Biochemist: The target is a cyanobacterial peptidase A2 domain-containing protein: MPEPVRYAFISNDSAPEELGFRPFLPIVLSTEQHTVSSSGLLDTGATVNVLPYSIGVELGYEWERQTKALNLTGNLAQYEARVVVVQATIAELNPISLVFAWTRATTVPMILGQVNFFMEFNVCFYRSQLQFEISPKAPS

The starting antibody Fv, numbered sequentially along each chain, is: VH: EVQLVESGGGLIQPGGSLRLSCAASGFTFSKYAMSWVRQAPGKGLEWVSVIIDSSRINYADSVKGRFTISRDNSKNTLYLQMSSLRAEDTAVYYCARIFLLSMEYWGQGTMVTVSS VL: DIQMTQSPFTLSASVGDRVTITCRASQSELSVLNWYQQKPGKAPKLLIYADHNLFSGVPSRFSGSESGTDFTLTISSLQPEDFATYYCQQSLGRLATFGQGTKVEIK

A model of the two together, with the target as the first chain:
Amino acid sequence: MPEPVRYAFISNDSAPEELGFRPFLPIVLSTEQHTVSSSGLLDTGATVNVLPYSIGVELGYEWERQTKALNLTGNLAQYEARVVVVQATIAELNPISLVFAWTRATTVPMILGQVNFFMEFNVCFYRSQLQFEISPKAPS
Amino acid sequence: EVQLVESGGGLIQPGGSLRLSCAASGFTFSKYAMSWVRQAPGKGLEWVSVIIDSSRINYADSVKGRFTISRDNSKNTLYLQMSSLRAEDTAVYYCARIFLLSMEYWGQGTMVTVSS
Amino acid sequence: DIQMTQSPFTLSASVGDRVTITCRASQSELSVLNWYQQKPGKAPKLLIYADHNLFSGVPSRFSGSESGTDFTLTISSLQPEDFATYYCQQSLGRLATFGQGTKVEIK
Repeated sequence: MPEPVRYAFISNDSAPEELGFRPFLPIVLSTEQHTVSSSGLLDTGATVNVLPYSIGVELGYEWERQTKALNLTGNLAQYEARVVVVQATIAELNPISLVFAWTRATTVPMILGQVNFFMEFNVCFYRSQLQFEISPKAPS
Repeated sequence: EVQLVESGGGLIQPGGSLRLSCAASGFTFSKYAMSWVRQAPGKGLEWVSVIIDSSRINYADSVKGRFTISRDNSKNTLYLQMSSLRAEDTAVYYCARIFLLSMEYWGQGTMVTVSS
Repeated sequence: DIQMTQSPFTLSASVGDRVTITCRASQSELSVLNWYQQKPGKAPKLLIYADHNLFSGVPSRFSGSESGTDFTLTISSLQPEDFATYYCQQSLGRLATFGQGTKVEIK
């Protein structure tokens, strides 16, 4: 049984924030023929996972071929999003499939949200210590 | 070559128990979610269960509480422990490898018959 | 629970015909839909994954498309080996549901 994997909060190089640190999770995404190493913001307020446009292209997706559209909320609502599925690997944990809202937005990080990232992982935030933990297993 | 071979089927009385096995070869077993799917004689496919690991499992409502899916990555084997069997559980049981939320490769199935 | 309606239940066709099979899903936004072929006495085989992607080794005469909650499998020119039963299947997270199946028979 895998133990929780612990991570530090990190500052995003491209967007120094007032608080400076956010919970970005290192994550490897793959399709049958492509693999991309990246990171995603853990966001319990996001209903869905969000995939930046460029990462979907690197994974071999073509925008015009993804016809299942959905609407995002908030400051992403002005951008169309389309559904894609990818394999996700986090540390040495067993790989899983994640469904992403692939967006044309150019300045959004990858977002890991309720459907379906938080359905597959337990996450503990230790914000006062600038750390978080990921595990695939419910506390016993 | 990806191969999945089910075994452990047979004839059992209602209320009985049976354990199915699925032996996997030709791929790194631990890197894939696995599923059981059943098909009653002359009927369509019915999803039964999925396992990623010991903490990430799901079941169809029709079998929840009676069936237990498990895997042993050291033996490249998927299991289905069936208990409190009913006549409506009579089916061919397939195991399948999952990638990108699809059942890519399937075994040839093992028959379970539940009758008095 | 996800409900799938697959139609037609049976269709008769000749070699060379264009064949269209449909599935209507009750919930499709964050799910994916797959298509499988099954011949009598054999295990199913994956044809189409994630709505429209052709699985490795599947002939290009097979295609998938979607519009809203309607999903379509098309065989552009039916071949003798395509007489089989076809299933759609929807995945949402760790939940999966199959359609009722469509048997494609020789006319």

Where does it sit?

Structural biologist: All structures and binding outcomes here are computed, not measured. Heavy-chain CDR-H3 covers the target's Val85 to Gln87, Ser97 and Glu32, while CDR-H2 reaches Asn94 and Pro136. The light chain meets the target's Lys68 loop, Val115 and Glu120.

Biochemist: The first step puts arginine in place of heavy-chain Glu104, in CDR-H3. What happens?

Structural biologist: Predicted binding is improved. Glutamate sat near the target's Glu32, whereas arginine forms a salt bridge with it, probably relieving repulsion. This becomes the parent sequence.

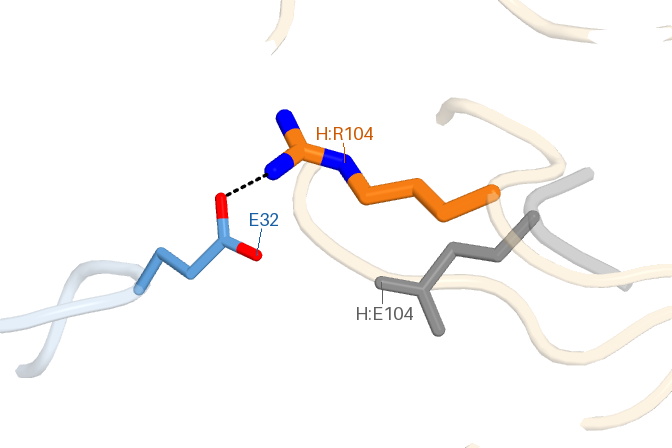
Arginine replacing heavy-chain Glu104 near Glu32, with old side chain gray, new orange and target residues blue. These views use one predicted model apiece and draw its polar contacts as dashes; some don't hold up in repeat predictions, and the text doesn't count them.

Biochemist: And arginine in place of heavy-chain Lys31, in CDR-H1?

Structural biologist: Predicted binding is unchanged, so the parent stays. Both side chains only graze the target around Gln87 and Pro95.

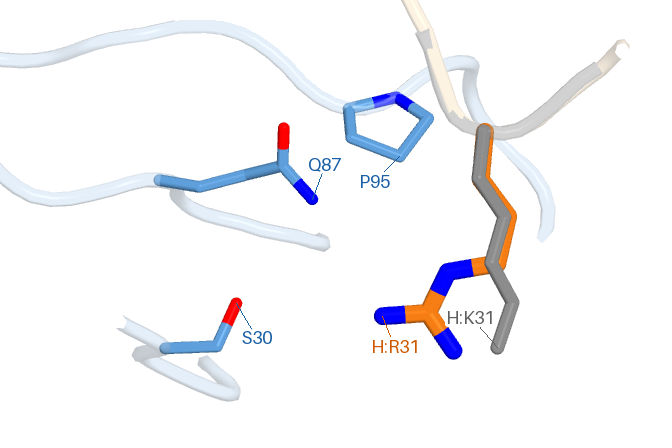
Arginine replacing heavy-chain Lys31, with target Ser30, Gln87 and Pro95.

Biochemist: Serine in place of heavy-chain Lys31, with proline in place of light-chain Glu29?

Structural biologist: No predicted change, and neither is kept. Serine brushes the same residues as lysine, and proline rests against the target's Leu70 as glutamate did. Neither charge seems essential.

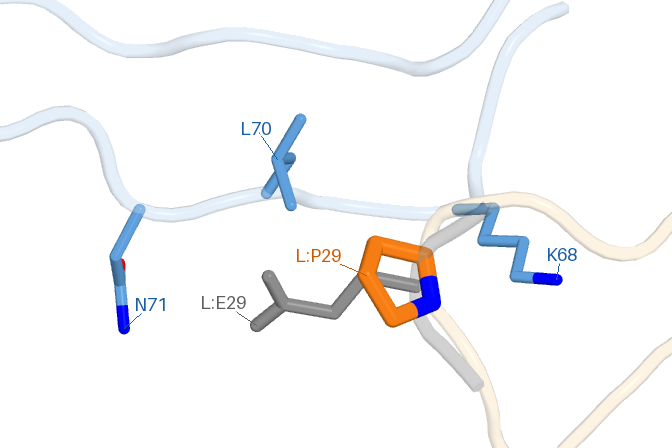
Proline replacing light-chain Glu29, with target Lys68, Leu70 and Asn71.

Biochemist: What about heavy-chain alanines in place of Ser55 and Ser102, and glutamine in place of Arg104?

Structural biologist: Predicted binding holds level, and the parent stands. Ala55 loses a hydrogen bond to the target's Lys137 backbone, position 102 makes no lasting contact, and Gln104 gives up the salt bridge. Avoiding negative charge at 104 may matter more than the bridge itself.

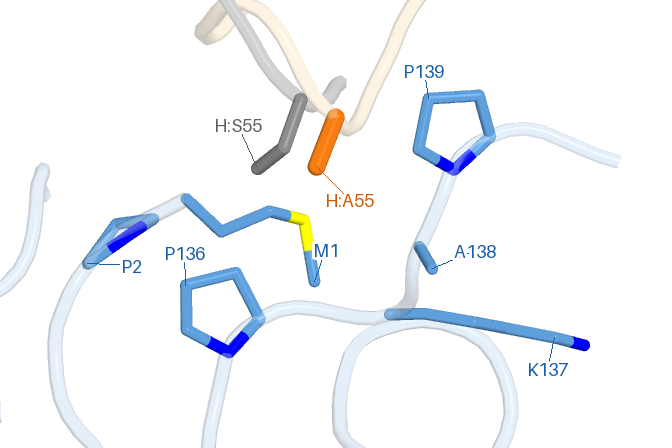
Alanine replacing heavy-chain Ser55, with target Met1 and Pro136 to Pro139.

Biochemist: Tyrosine in place of heavy-chain Phe99, glutamate in place of heavy-chain Arg104, and proline in place of light-chain Ser28?

Structural biologist: A predicted loss, so all are dropped. Pro28 keeps the backbone bond to the target's Lys68, but Tyr99 loses packing against Thr31 and Glu32, and Glu104 restores the like-charge pairing that the first step suggests is costly.

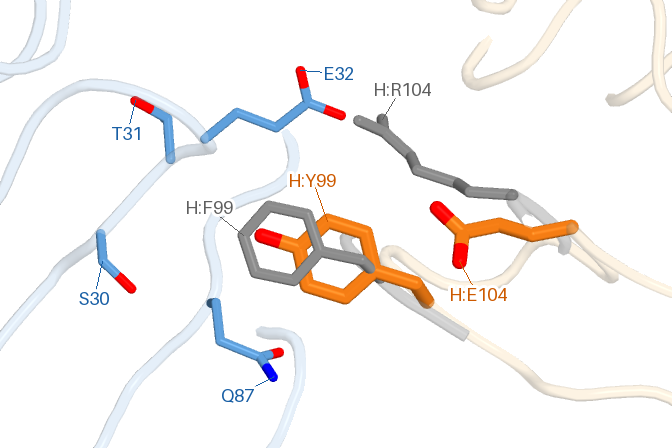
Tyrosine and glutamate replacing heavy-chain Phe99 and Arg104, with target Ser30 to Glu32 and Gln87.

Biochemist: Proline in place of heavy-chain Leu101, with light-chain phenylalanine in place of His52 and methionine in place of Phe55?

Structural biologist: That design is far less likely to bind, by the model, and is discarded. Leu101 lay against the target's Val85 and Ser97, His52 hydrogen-bonded to the Arg65 and Thr67 backbone, and Phe55 skimmed Glu32. The variant has no reliable placement, so its contacts cannot identify the cause.

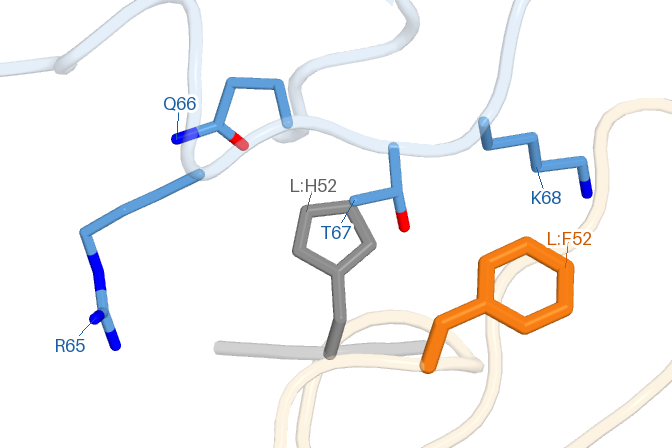
Phenylalanine replacing light-chain His52, with target Arg65 to Lys68.

Biochemist: Methionine in place of heavy-chain Leu100, with light-chain asparagine in place of Ser28 and phenylalanine in place of Leu30?

Structural biologist: The prediction is much the same, leaving the parent in place. Met100 still covers the target's Val85 and Val86, and Phe30 still covers Val48 and Val115, suggesting some latitude among hydrophobic side chains. Asn28 loses the bond to Lys68.

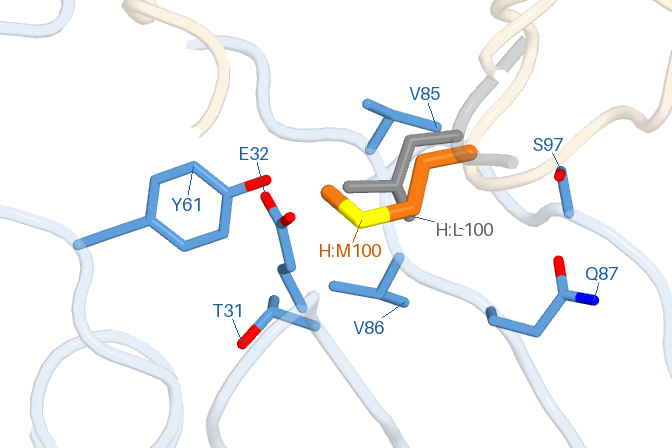
Methionine replacing heavy-chain Leu100, with target Thr31, Val85 to Gln87 and Ser97.

Biochemist: Isoleucine in place of light-chain Arg94, in CDR-L3?

Structural biologist: Predicted binding is reduced, so arginine stays. Uncharged isoleucine hardly reaches the target's Glu120, and losing that salt bridge is the likely cost.

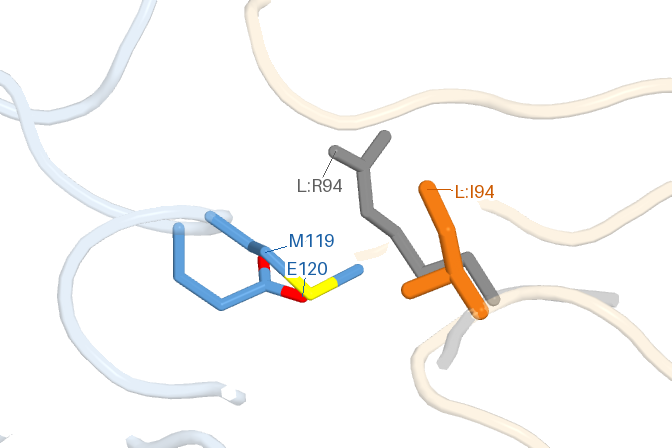
Isoleucine replacing light-chain Arg94, with target Met119 and Glu120.

Biochemist: Alanine in place of heavy-chain Ser55, with light-chain isoleucine in place of Val32 and leucine in place of Gly93?

Structural biologist: A predicted gain, and all three enter the parent sequence. Glycine had no stable contact, while Leu93 nestles against the target's Val115, Asn116 and Met119. Ala55 trades its hydrogen bond for packing on Lys137 and Ala138, and Ile32 remains peripheral. Covering that largely hydrophobic patch with leucine plausibly helps, though no edit is isolated.

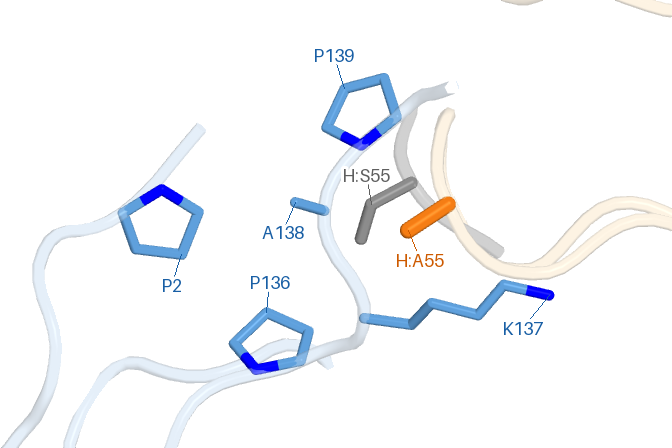
Alanine replacing heavy-chain Ser55, with target Pro2 and Pro136 to Pro139.

Biochemist: Heavy-chain asparagine in place of Lys31 and leucine in place of Ala55, with tyrosine in place of light-chain Leu92?

Structural biologist: This is more likely to bind, by the model, and all are carried forward. Leu55 leaves the target's Lys137 and spans nonpolar Pro2, Pro136 and Ala138. Asn31 only grazes the target and Tyr92 makes no consistent contact, so that packing is a possible, unproven explanation.

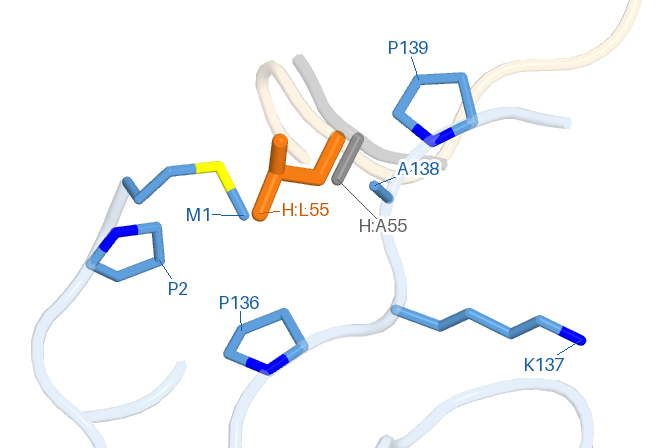
Leucine replacing heavy-chain Ala55, with target Pro2, Pro136 and Ala138.

Biochemist: Leucine in place of heavy-chain Asp53, in CDR-H2?

Structural biologist: Predicted binding falls sharply, and aspartate stays. It only brushed the target's Asn94 and Pro136, whereas leucine packs against Asn94. Heavy-chain Arg56 loses Pro136, but other contacts appear, so the contacts do not explain so large a drop.

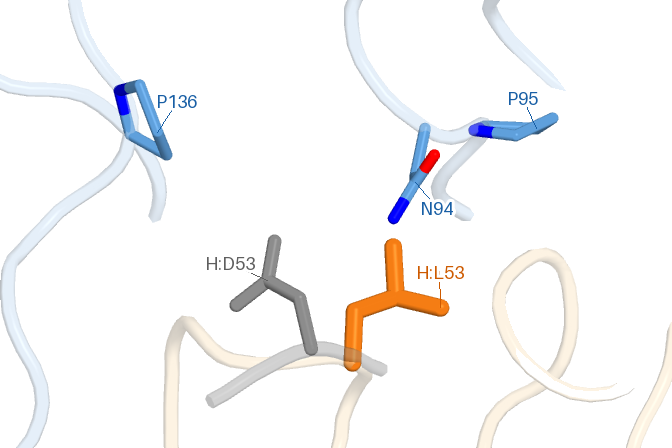
Leucine replacing heavy-chain Asp53, with target Asn94, Pro95 and Pro136.

Biochemist: Phenylalanine in place of heavy-chain Leu55, with light-chain glutamate in place of Ser31 and tryptophan in place of Ile32?

Structural biologist: A large predicted loss, and none is retained. Glu31 loses the backbone bond to the target's Lys68. Phe55 shifts off Pro136 toward Met1 and Lys137, and Trp32 presses against Val84 and Val85. The lost bond or the added bulk could be responsible.

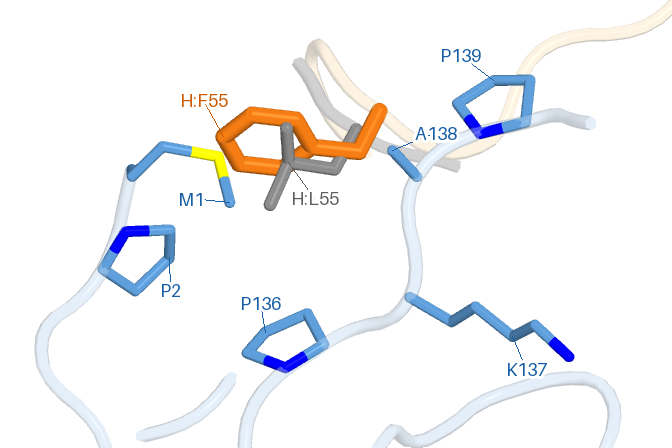
Phenylalanine replacing heavy-chain Leu55, with target Met1, Pro2 and Pro136 to Pro139.

Biochemist: Heavy-chain aspartate in place of Ser54 and valine in place of Leu101, with tyrosine in place of light-chain Leu30?

Structural biologist: Predicted binding is greatly reduced, so the parent stands. Shorter Val101 keeps the target's Val85 but loses Ser97. Tyr30 adds Leu70 to its Val48 and Val115 contacts, bringing a hydroxyl to a greasy patch, and position 54 stays unengaged. Both steps altering Leu101 fare badly, though neither isolates it.

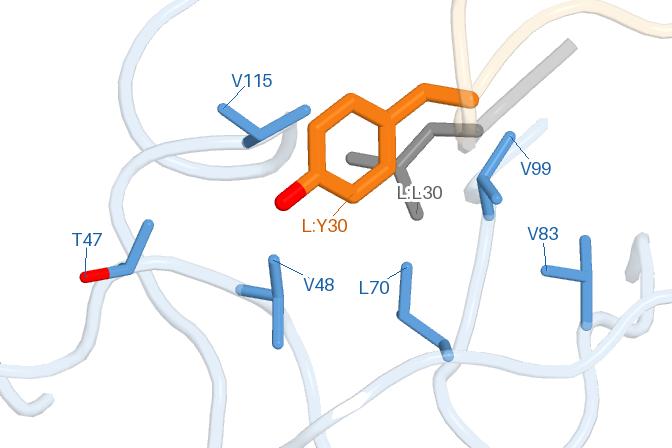
Tyrosine replacing light-chain Leu30, with target Val48, Leu70 and Val115.

Biochemist: Tyrosine in place of heavy-chain Asn31, and glutamate in place of light-chain Asp51?

Structural biologist: Predicted binding is improved, making this the parent sequence. Both earlier residues made only glancing contact. Tyr31 now makes a backbone hydrogen bond with the target's Gln87, and the longer Glu51 forms a salt bridge with Lys68. Either or both may contribute.

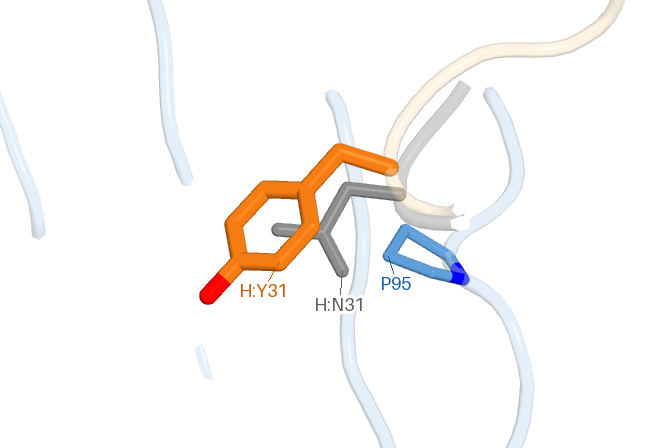
Tyrosine replacing heavy-chain Asn31, with target Pro95.

Biochemist: Heavy-chain glutamate in place of Asp53 and proline in place of Arg56?

Structural biologist: The model makes this much less likely to bind, and both are rejected. Glu53 still meets the target's Asn94. Pro56 touches Lys137 but loses arginine's hydrogen bonds to the Asn94 and Glu120 backbone and its packing on Ile96 and Pro136. That probably hurts, although position 53 is also sensitive.

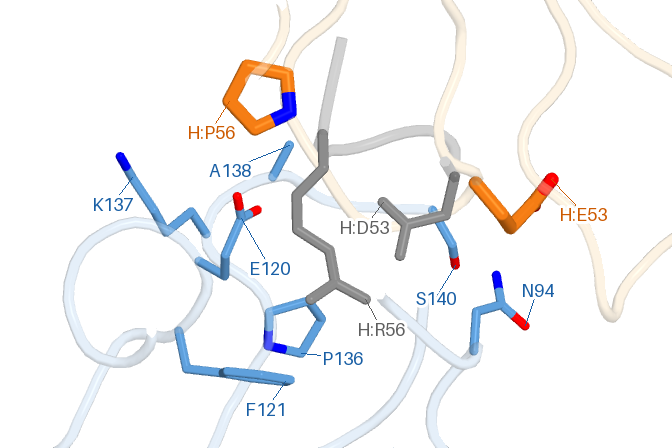
Glutamate and proline replacing heavy-chain Asp53 and Arg56, with target Asn94, Glu120, Pro136 and Lys137.

Biochemist: Methionine in place of heavy-chain Phe99?

Structural biologist: A predicted loss, so phenylalanine remains. Methionine keeps the target's Thr31 and Gln87 but misses Glu32. A flat, nonpolar ring may fit this surface best.

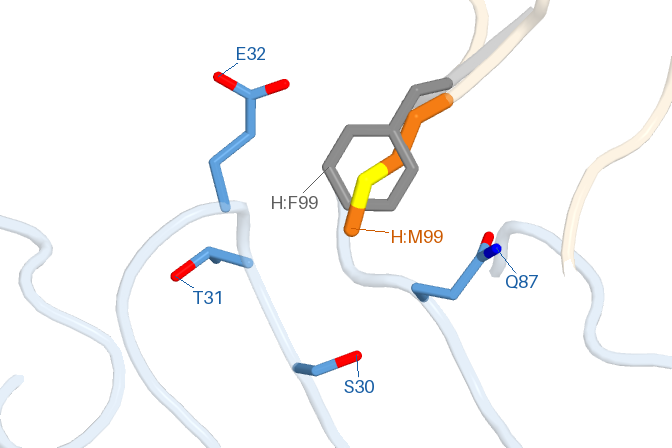
Methionine replacing heavy-chain Phe99, with target Ser30 to Glu32 and Gln87.

Biochemist: Which design comes out best?

Structural biologist: The one with heavy-chain Tyr31, Leu55 and Arg104 and light-chain Ile32, Glu51, Tyr92 and Leu93. Its predicted binding is far better than at the start, with a confidently modelled interface: VH: EVQLVESGGGLIQPGGSLRLSCAASGFTFSYYAMSWVRQAPGKGLEWVSVIIDSLRINYADSVKGRFTISRDNSKNTLYLQMSSLRAEDTAVYYCARIFLLSMRYWGQGTMVTVSS VL: DIQMTQSPFTLSASVGDRVTITCRASQSELSILNWYQQKPGKAPKLLIYAEHNLFSGVPSRFSGSESGTDFTLTISSLQPEDFATYYCQQSYLRLATFGQGTKVEIK

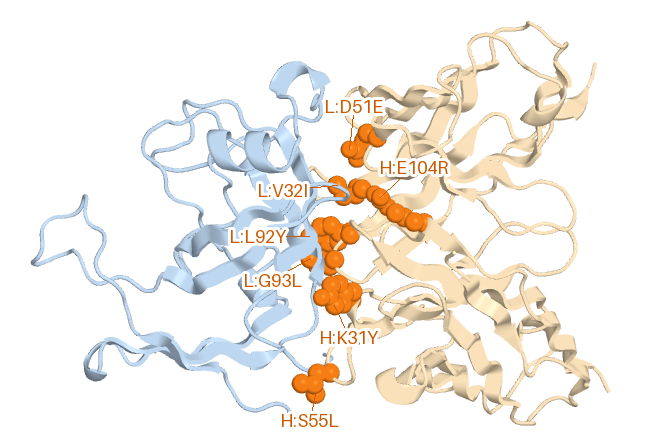
The final complex, target pale blue and binder pale orange, with changed side chains as orange spheres.

Biochemist: So what does this target want?

Structural biologist: The predictions favor a hydrophobic CDR-H3, with heavy-chain Phe99, Leu100 and Leu101 over the target's Thr31, Val85 to Gln87 and Ser97. Around it they favor complementary charges: heavy-chain Arg104 at Glu32, light-chain Arg94 at Glu120 and, less certainly, light-chain Glu51 at Lys68. Leucines at heavy-chain 55 and light-chain 30 and 93 suit the nonpolar patches, while heavy-chain Tyr31 and Arg56 and light-chain Ser31 and His52 supply hydrogen bonds.

They disfavor glutamate at heavy-chain 104, leucine at heavy-chain 53, methionine at heavy-chain 99 and isoleucine at light-chain 94. Combined edits also caution against proline at heavy-chain 56 or 101, shortening Leu101, and large aromatics at heavy-chain 55 or light-chain 32.